Designing a nanobody against a Blepharisma stoltei ubiquitin-like protein

A helix-borne cysteine, flanked by methionine and leucine, lay at the centre of the modelled binding site on the target, a ubiquitin-like domain-containing protein from Blepharisma stoltei. All structures and binding effects here were computed, and only experiments could confirm them.

Target sequence: MRITIEPERTLGIEAISVDPNYDDTIENVMCLISLKITTVSSSELELIYNGRLLPLSTTLDKQNIREGHTLQLKRRRTSCCTLL

Starting nanobody: QVQLQESGGGVVGPGGSLRLACAFSGRDYFGWPVAWFRQTPGEERDFVAAIMKSHGSTSYGDFVEGRFTITRDNAKNTVNLQMNFLKPEDTADYYCAAIMFFFFRRFEFYWGQGTQVTVSS

Numbering ran sequentially along each chain, without an antibody scheme. The nanobody initially surrounded target Cys31 with Met52 of CDR2 and Ile99, Phe101 and Phe107 of CDR3, while its Phe37, Phe47 and Phe109 met target Leu35. Each mutant was compared with its parent sequence, the best design up to that point, and replaced it only by ranking higher.

Phe107Ile, in CDR3, ranked lower than the starting design. The phenyl ring had rested against target Met30, Cys31, Ser34 and Ser42, and without it the nanobody could not be placed reliably. Isoleucine is also hydrophobic, so the ring's size and flatness probably mattered.

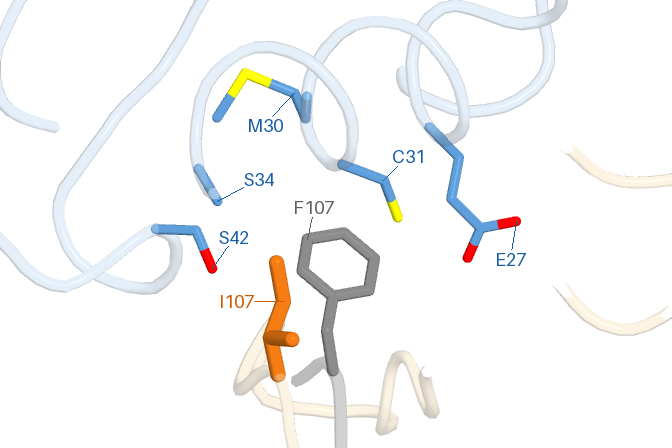
Phe107Ile near target Met30, Cys31, Ser34 and Ser42, with the old side chain gray, the new one orange and target residues blue. Throughout, dashed lines are the polar contacts of just the one model drawn; the discussion ignores those that don't recur across predictions.

Phe109Leu, further along CDR3, was predicted to be harmless but offered no advantage, and was not kept. Leucine touched target Leu35 just as phenylalanine had, suggesting that this contact did not require a ring. A new salt bridge from binder Asp62 to target Lys36 brought no net gain.

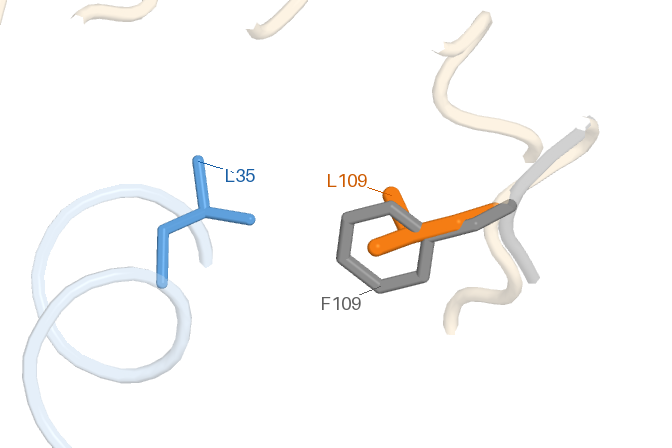
Phe109Leu beside target Leu35.

Phe107Val was predicted to impair binding. No dependable model of the complex emerged, and the short, branched valine presumably could not span the surface from target Met30 to Ser42 that the ring had covered.

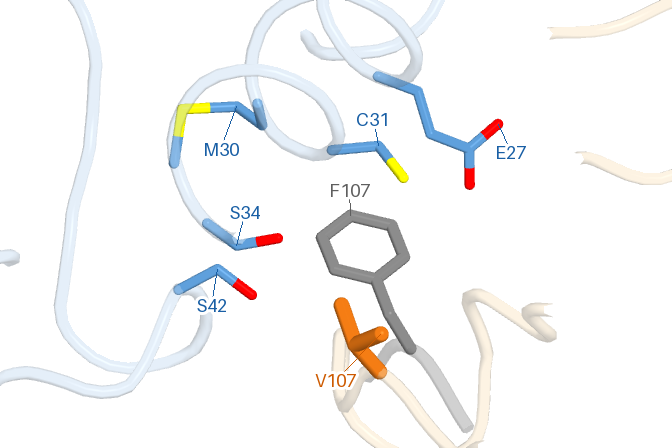
Phe107Val with target Met30, Cys31, Ser34 and Ser42.

The CDR3 pair Phe102Arg+Phe109Val was expected to reduce affinity. Binder Phe102 had only grazed target Glu27, whereas Phe109 had leaned on target Leu35. Valine may have been too short for that job, but the mutant's placement was uncertain and either mutation could have been responsible.

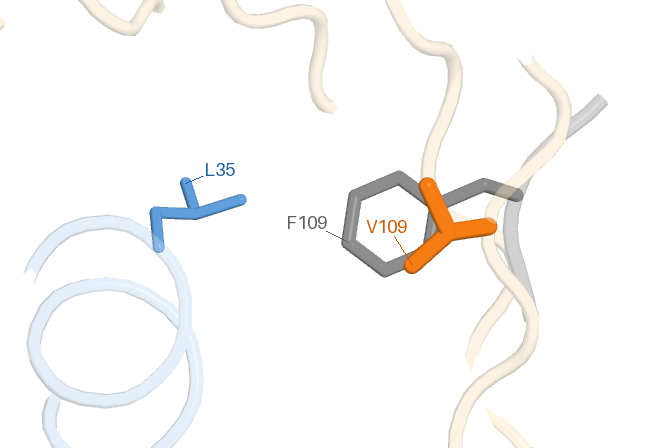
Phe109Val next to target Leu35.

Ser59Val, in CDR2, ranked lower. The serine had made only glancing contact with target Leu32 and Lys36, yet its replacement left no convincing binding geometry. Those light contacts did not explain the result.

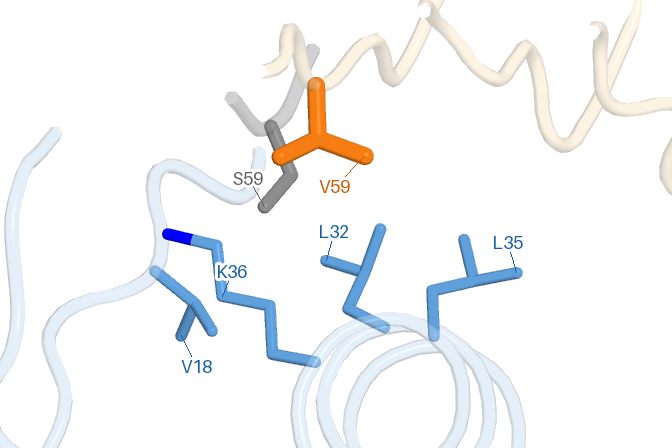
Ser59Val among target Val18, Leu32, Leu35 and Lys36.

His55Gly, also in CDR2, left the ranking essentially unchanged and was set aside. Histidine had touched and hydrogen-bonded to target Asp23, while glycine made no lasting contact. That bond was probably worth little, as is common where water competes for polar groups.

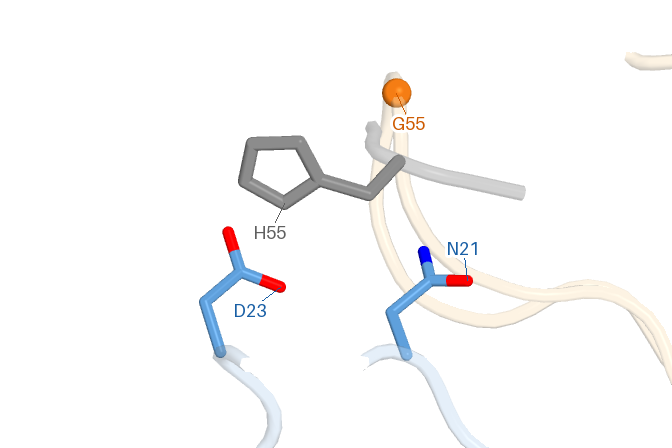
His55Gly near target Asn21 and Asp23.

Met52Lys was predicted to destabilize the complex severely. Methionine had lain against target Asn28, Cys31 and Leu32, and the lysine mutant had no trustworthy bound arrangement. Although the side chains are similar in length, burying a charge on this largely nonpolar patch was probably costly.

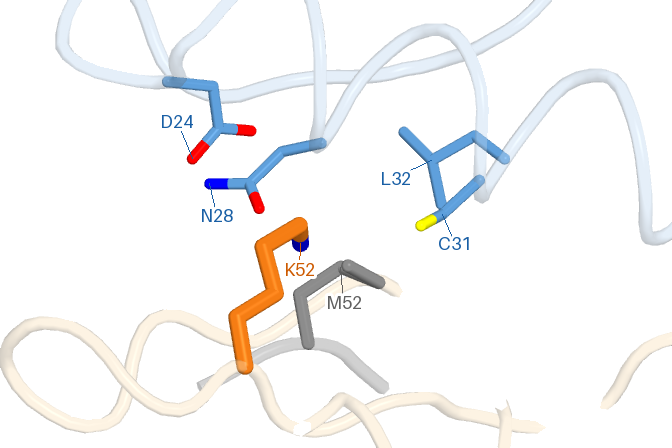
Met52Lys with target Asn28, Cys31 and Leu32.

Phe102Pro+Phe107Tyr ranked lower, with no reliable placement on the target. Binder Phe102 had scarcely reached target Glu27, but proline could have reshaped CDR3. Tyrosine kept the ring at 107 while adding a hydroxyl that may have fitted poorly among target Met30, Cys31, Ser34 and Ser42. The two effects could not be separated.

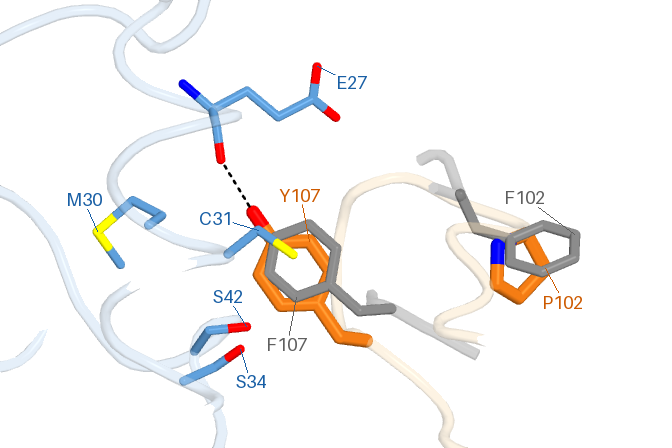
Phe102Pro+Phe107Tyr near target Glu27, Met30, Cys31, Ser34 and Ser42.

Ser57Gly+Arg105Gln ranked far higher and became the parent sequence. In CDR3, Arg105 had held a positive charge close to target Arg76. Glutamine instead hydrogen-bonded to that arginine and to the backbone of target Ser42 and Leu45, while nestling against Met30 and Leu56. In CDR2, Gly57 gave up the serine's bonds to target Asn21 but reached Asp24 through its backbone. Binder Thr58 also gained a backbone bond to target Asp19, and binder Asp62 a salt bridge to target Lys36. Relief of charge repulsion was a plausible explanation, although neither mutation was tested alone.

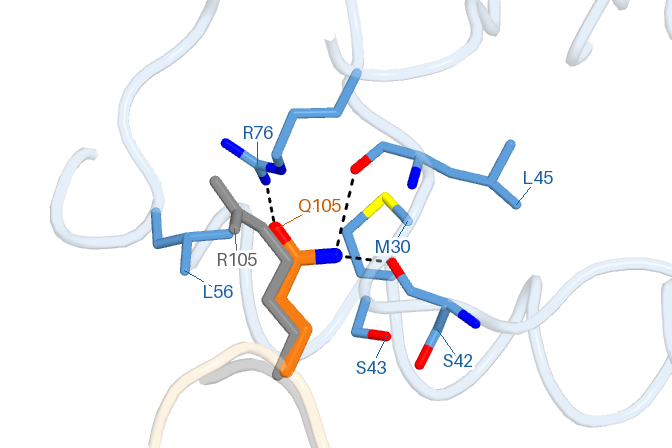
Arg105Gln among target Met30, Ser42, Leu45, Leu56 and Arg76.

Thr58Gln+Phe104Leu ranked level with the new parent sequence and was not retained. The bond from binder position 58 to target Asp19 survived, as suits an interaction between backbones, and CDR3 position 104 merely brushed target Ser43 with either side chain.

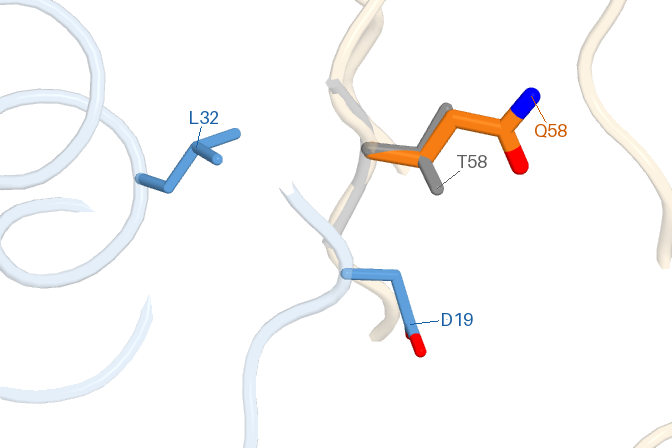
Thr58Gln near target Asp19 and Leu32.

Phe103Ser, in CDR3, was predicted to improve binding and was carried forward. Neither residue touched the target consistently, so the contacts offered no explanation. A polar residue may simply have suited this spot in a very hydrophobic loop.

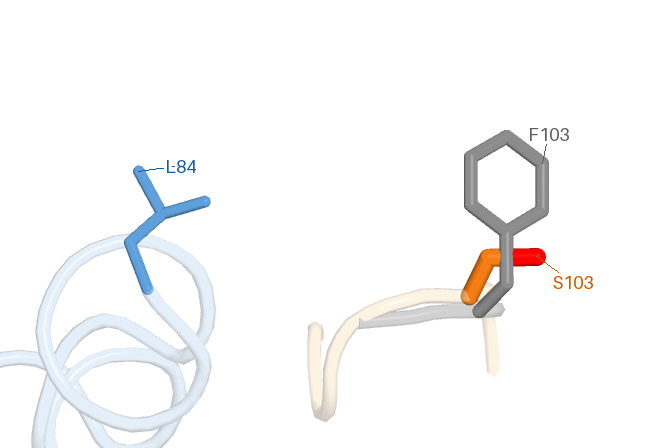
Phe103Ser with target Leu84.

Tyr29Asp+Met52Ile was expected to enhance affinity, and both mutations were adopted. Position 29, in CDR1, had no stable target contact before or after. Ile52 stayed against target Asn28 and Leu32 but let go of Cys31, which binder Pro33 now touched, while binder Ile99 reached target Leu35. The compact isoleucine may have let its neighbours settle onto the helix, though an indirect effect of Asp29 remained possible.

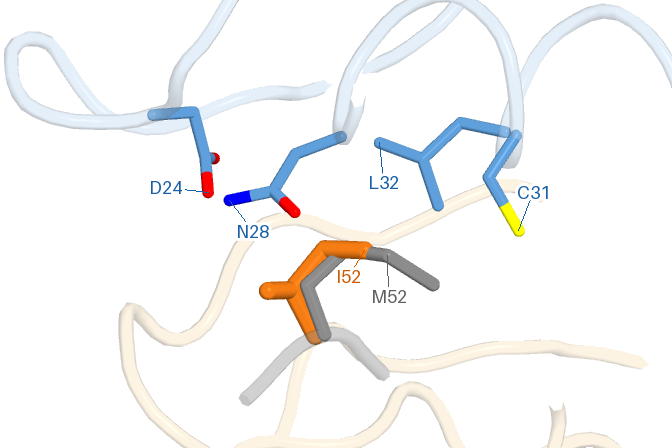
Met52Ile beside target Asn28, Cys31 and Leu32.

With His55Ser+Phe101Pro, predicted binding hardly changed, and the parent sequence stood. Ser55 kept a backbone bond to target Asn21 and hydrogen-bonded to Asp24 in place of Asp23. Proline lost the phenylalanine's contacts with target Glu27, Asn28 and Cys31, but binder Gly31 and Trp32 took up those same residues, perhaps compensating.

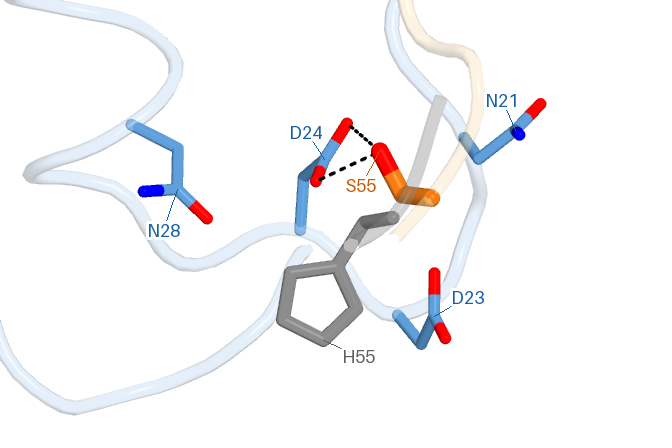
His55Ser near target Asn21, Asp23 and Asp24.

Ile52Val+Ser59Asp ranked far lower. Valine preserved the contacts with target Asn28 and Leu32. Ser59 had by now settled against target Val18 and Leu32, bonding to the latter's backbone. Aspartate instead sat near the like-charged target Asp19 and paired with Lys36, while binder Thr58 and Asp62 lost their respective links to those residues. This suggested a misplaced negative charge, without clearing the valine.

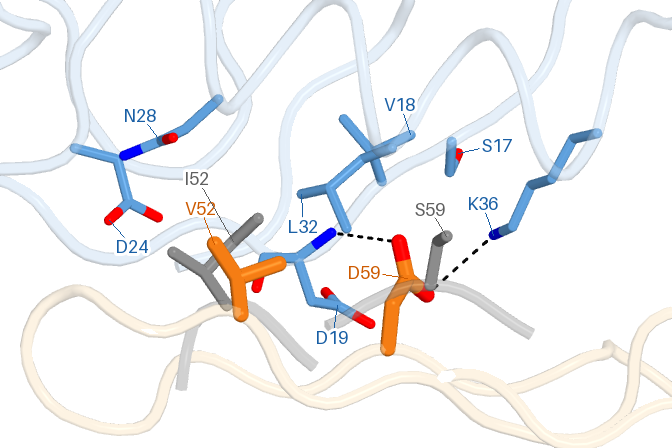
Ile52Val+Ser59Asp with target Asp19, Asn28, Leu32 and Lys36.

Pro33Ala+His55Ser was predicted to stabilize the complex and gave the next parent sequence. In CDR1, alanine only skimmed target Cys31, where proline had made firmer contact, and Ser55 again exchanged a bond to target Asp23 for one to Asp24. Removing proline may have relaxed the loop, but the contacts did not clearly account for the gain or assign it to either mutation.

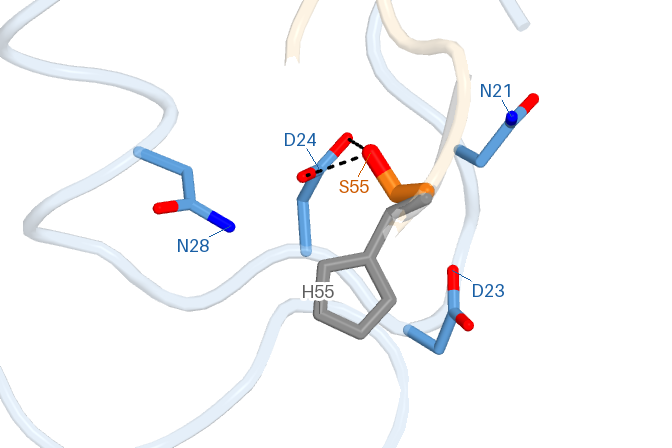
His55Ser with target Asn21, Asp23, Asp24 and Asn28.

Ile52Val+Phe101His was predicted to be harmful. Valine again kept isoleucine's partners. His101 hydrogen-bonded to target Glu27 but no longer covered Asn28 and Cys31. Although binder Trp32 moved in there, binder Gln105 lost its bond to target Arg76 and Phe107 slipped off target Met30 and Ser34, so the cost may have come from disturbing CDR3 more widely.

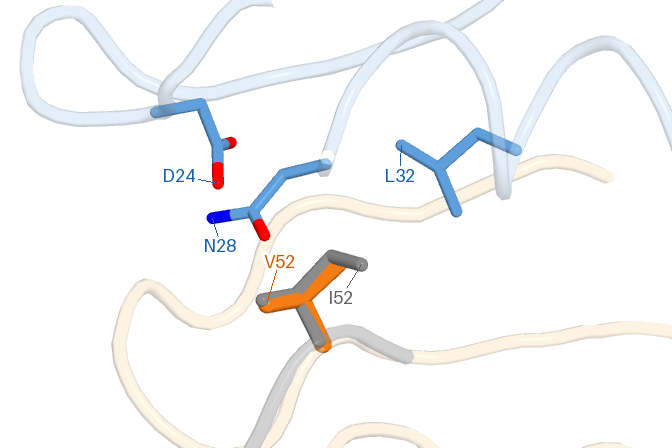
Ile52Val beside target Asp24, Asn28 and Leu32.

Ser59Asp+Phe101Lys was expected to reduce affinity sharply. Asp59 formed a salt bridge with target Lys36, and Lys101 with target Glu27, but they abandoned target Leu32 and Cys31, respectively. As in the earlier Asp59 mutant, binder Thr58 and Asp62 lost their partners. The new charge pairs apparently could not repay what was displaced.

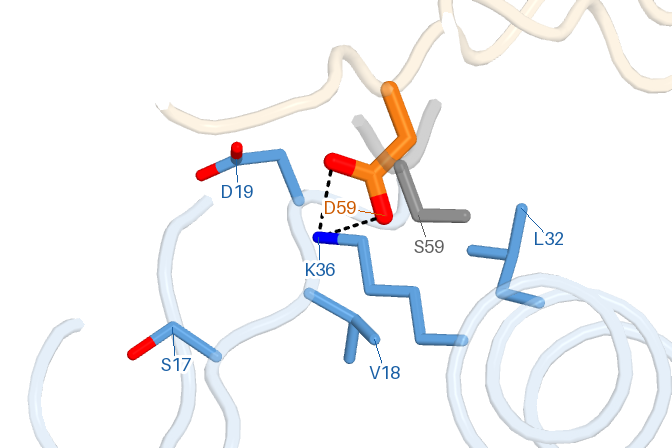
Ser59Asp among target Val18, Asp19, Leu32 and Lys36.

The CDR2 pair Ala50Tyr+Thr58Arg ranked far below the parent sequence. Ala50 had lightly touched target Leu32 and Leu35, and Thr58 had bonded to the backbone of target Asp19, but the mutant could not be positioned with confidence. Since position 58 had tolerated glutamine, crowding by tyrosine seemed the likelier cause, though arginine's charge could have contributed.

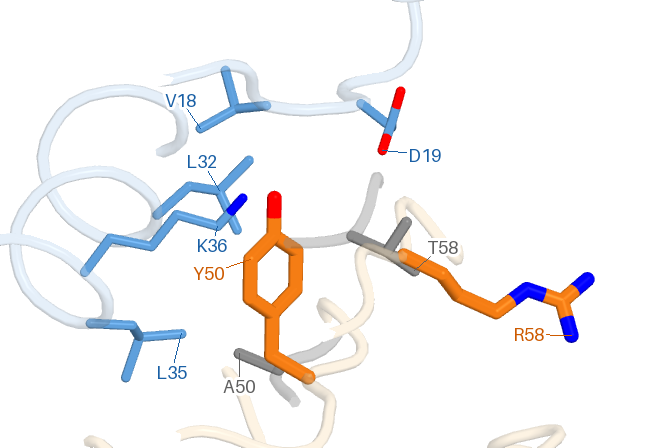
Ala50Tyr+Thr58Arg near target Asp19, Leu32 and Leu35.

Ser55Asn+Phe107Lys was predicted to impair binding greatly. Asn55 kept the serine's bonds and added contact with target Asp23. Lys107, however, offered only a hydrogen bond to target Ser34 in place of the ring's broad packing, and binder Phe37 and Ile99 lost target Leu35 and Cys31, respectively. Given the other mutants at position 107, losing the phenylalanine was probably the main cost.

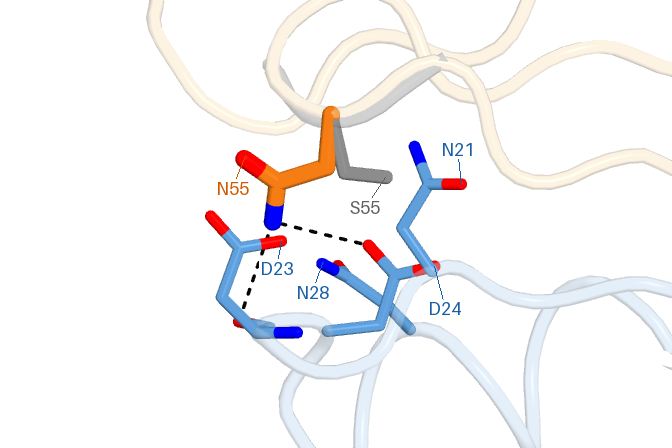
Ser55Asn with target Asn21, Asp23 and Asp24.

The best design overall carried Tyr29Asp+Pro33Ala+Met52Ile+His55Ser+Ser57Gly+Phe103Ser+Arg105Gln. It ranked far higher than the starting nanobody, and its interface was modelled with confidence.

Final sequence: QVQLQESGGGVVGPGGSLRLACAFSGRDDFGWAVAWFRQTPGEERDFVAAIIKSSGGTSYGDFVEGRFTITRDNAKNTVNLQMNFLKPEDTADYYCAAIMFFSFQRFEFYWGQGTQVTVSS

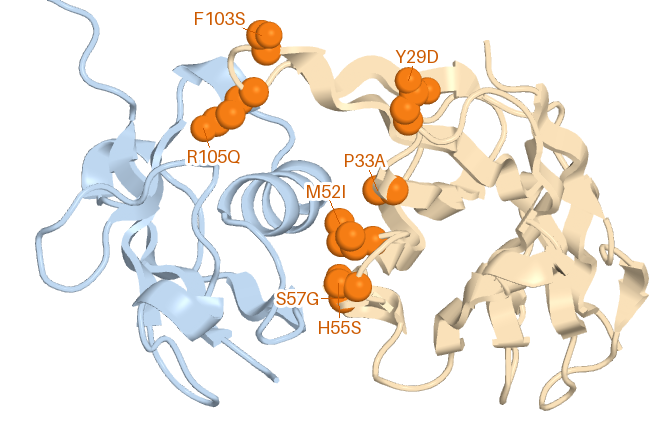
The final complex, with the target pale blue, the binder pale orange and side chains that differ from the start as orange spheres.

Against this target, the predictions favored a nonpolar cover over the helix bearing Cys31 and Leu35. On the binder, that meant phenylalanine at 107, a hydrophobic residue such as isoleucine at 52, and support from Phe37, Phe47, Ile99, Phe101 and either phenylalanine or leucine at 109. Around this core they favored neutral hydrogen-bonding side chains, with glutamine at 105 facing target Arg76 and serine at 59, along with a backbone bond from position 58 to target Asp19 and a salt bridge from Asp62 to target Lys36. Serine was preferred to phenylalanine at binder position 103, while small residues at 33, 55 and 57 gained ground only within paired mutations.

The changes to avoid on the binder were lysine at 52, smaller aliphatic residues at 107 and valine at 59. Paired mutations also argued against aspartate at 59, lysine at 101 or 107, and bulk at 50. Added salt bridges were predicted to be a poor trade when existing packing and backbone bonds were lost with them.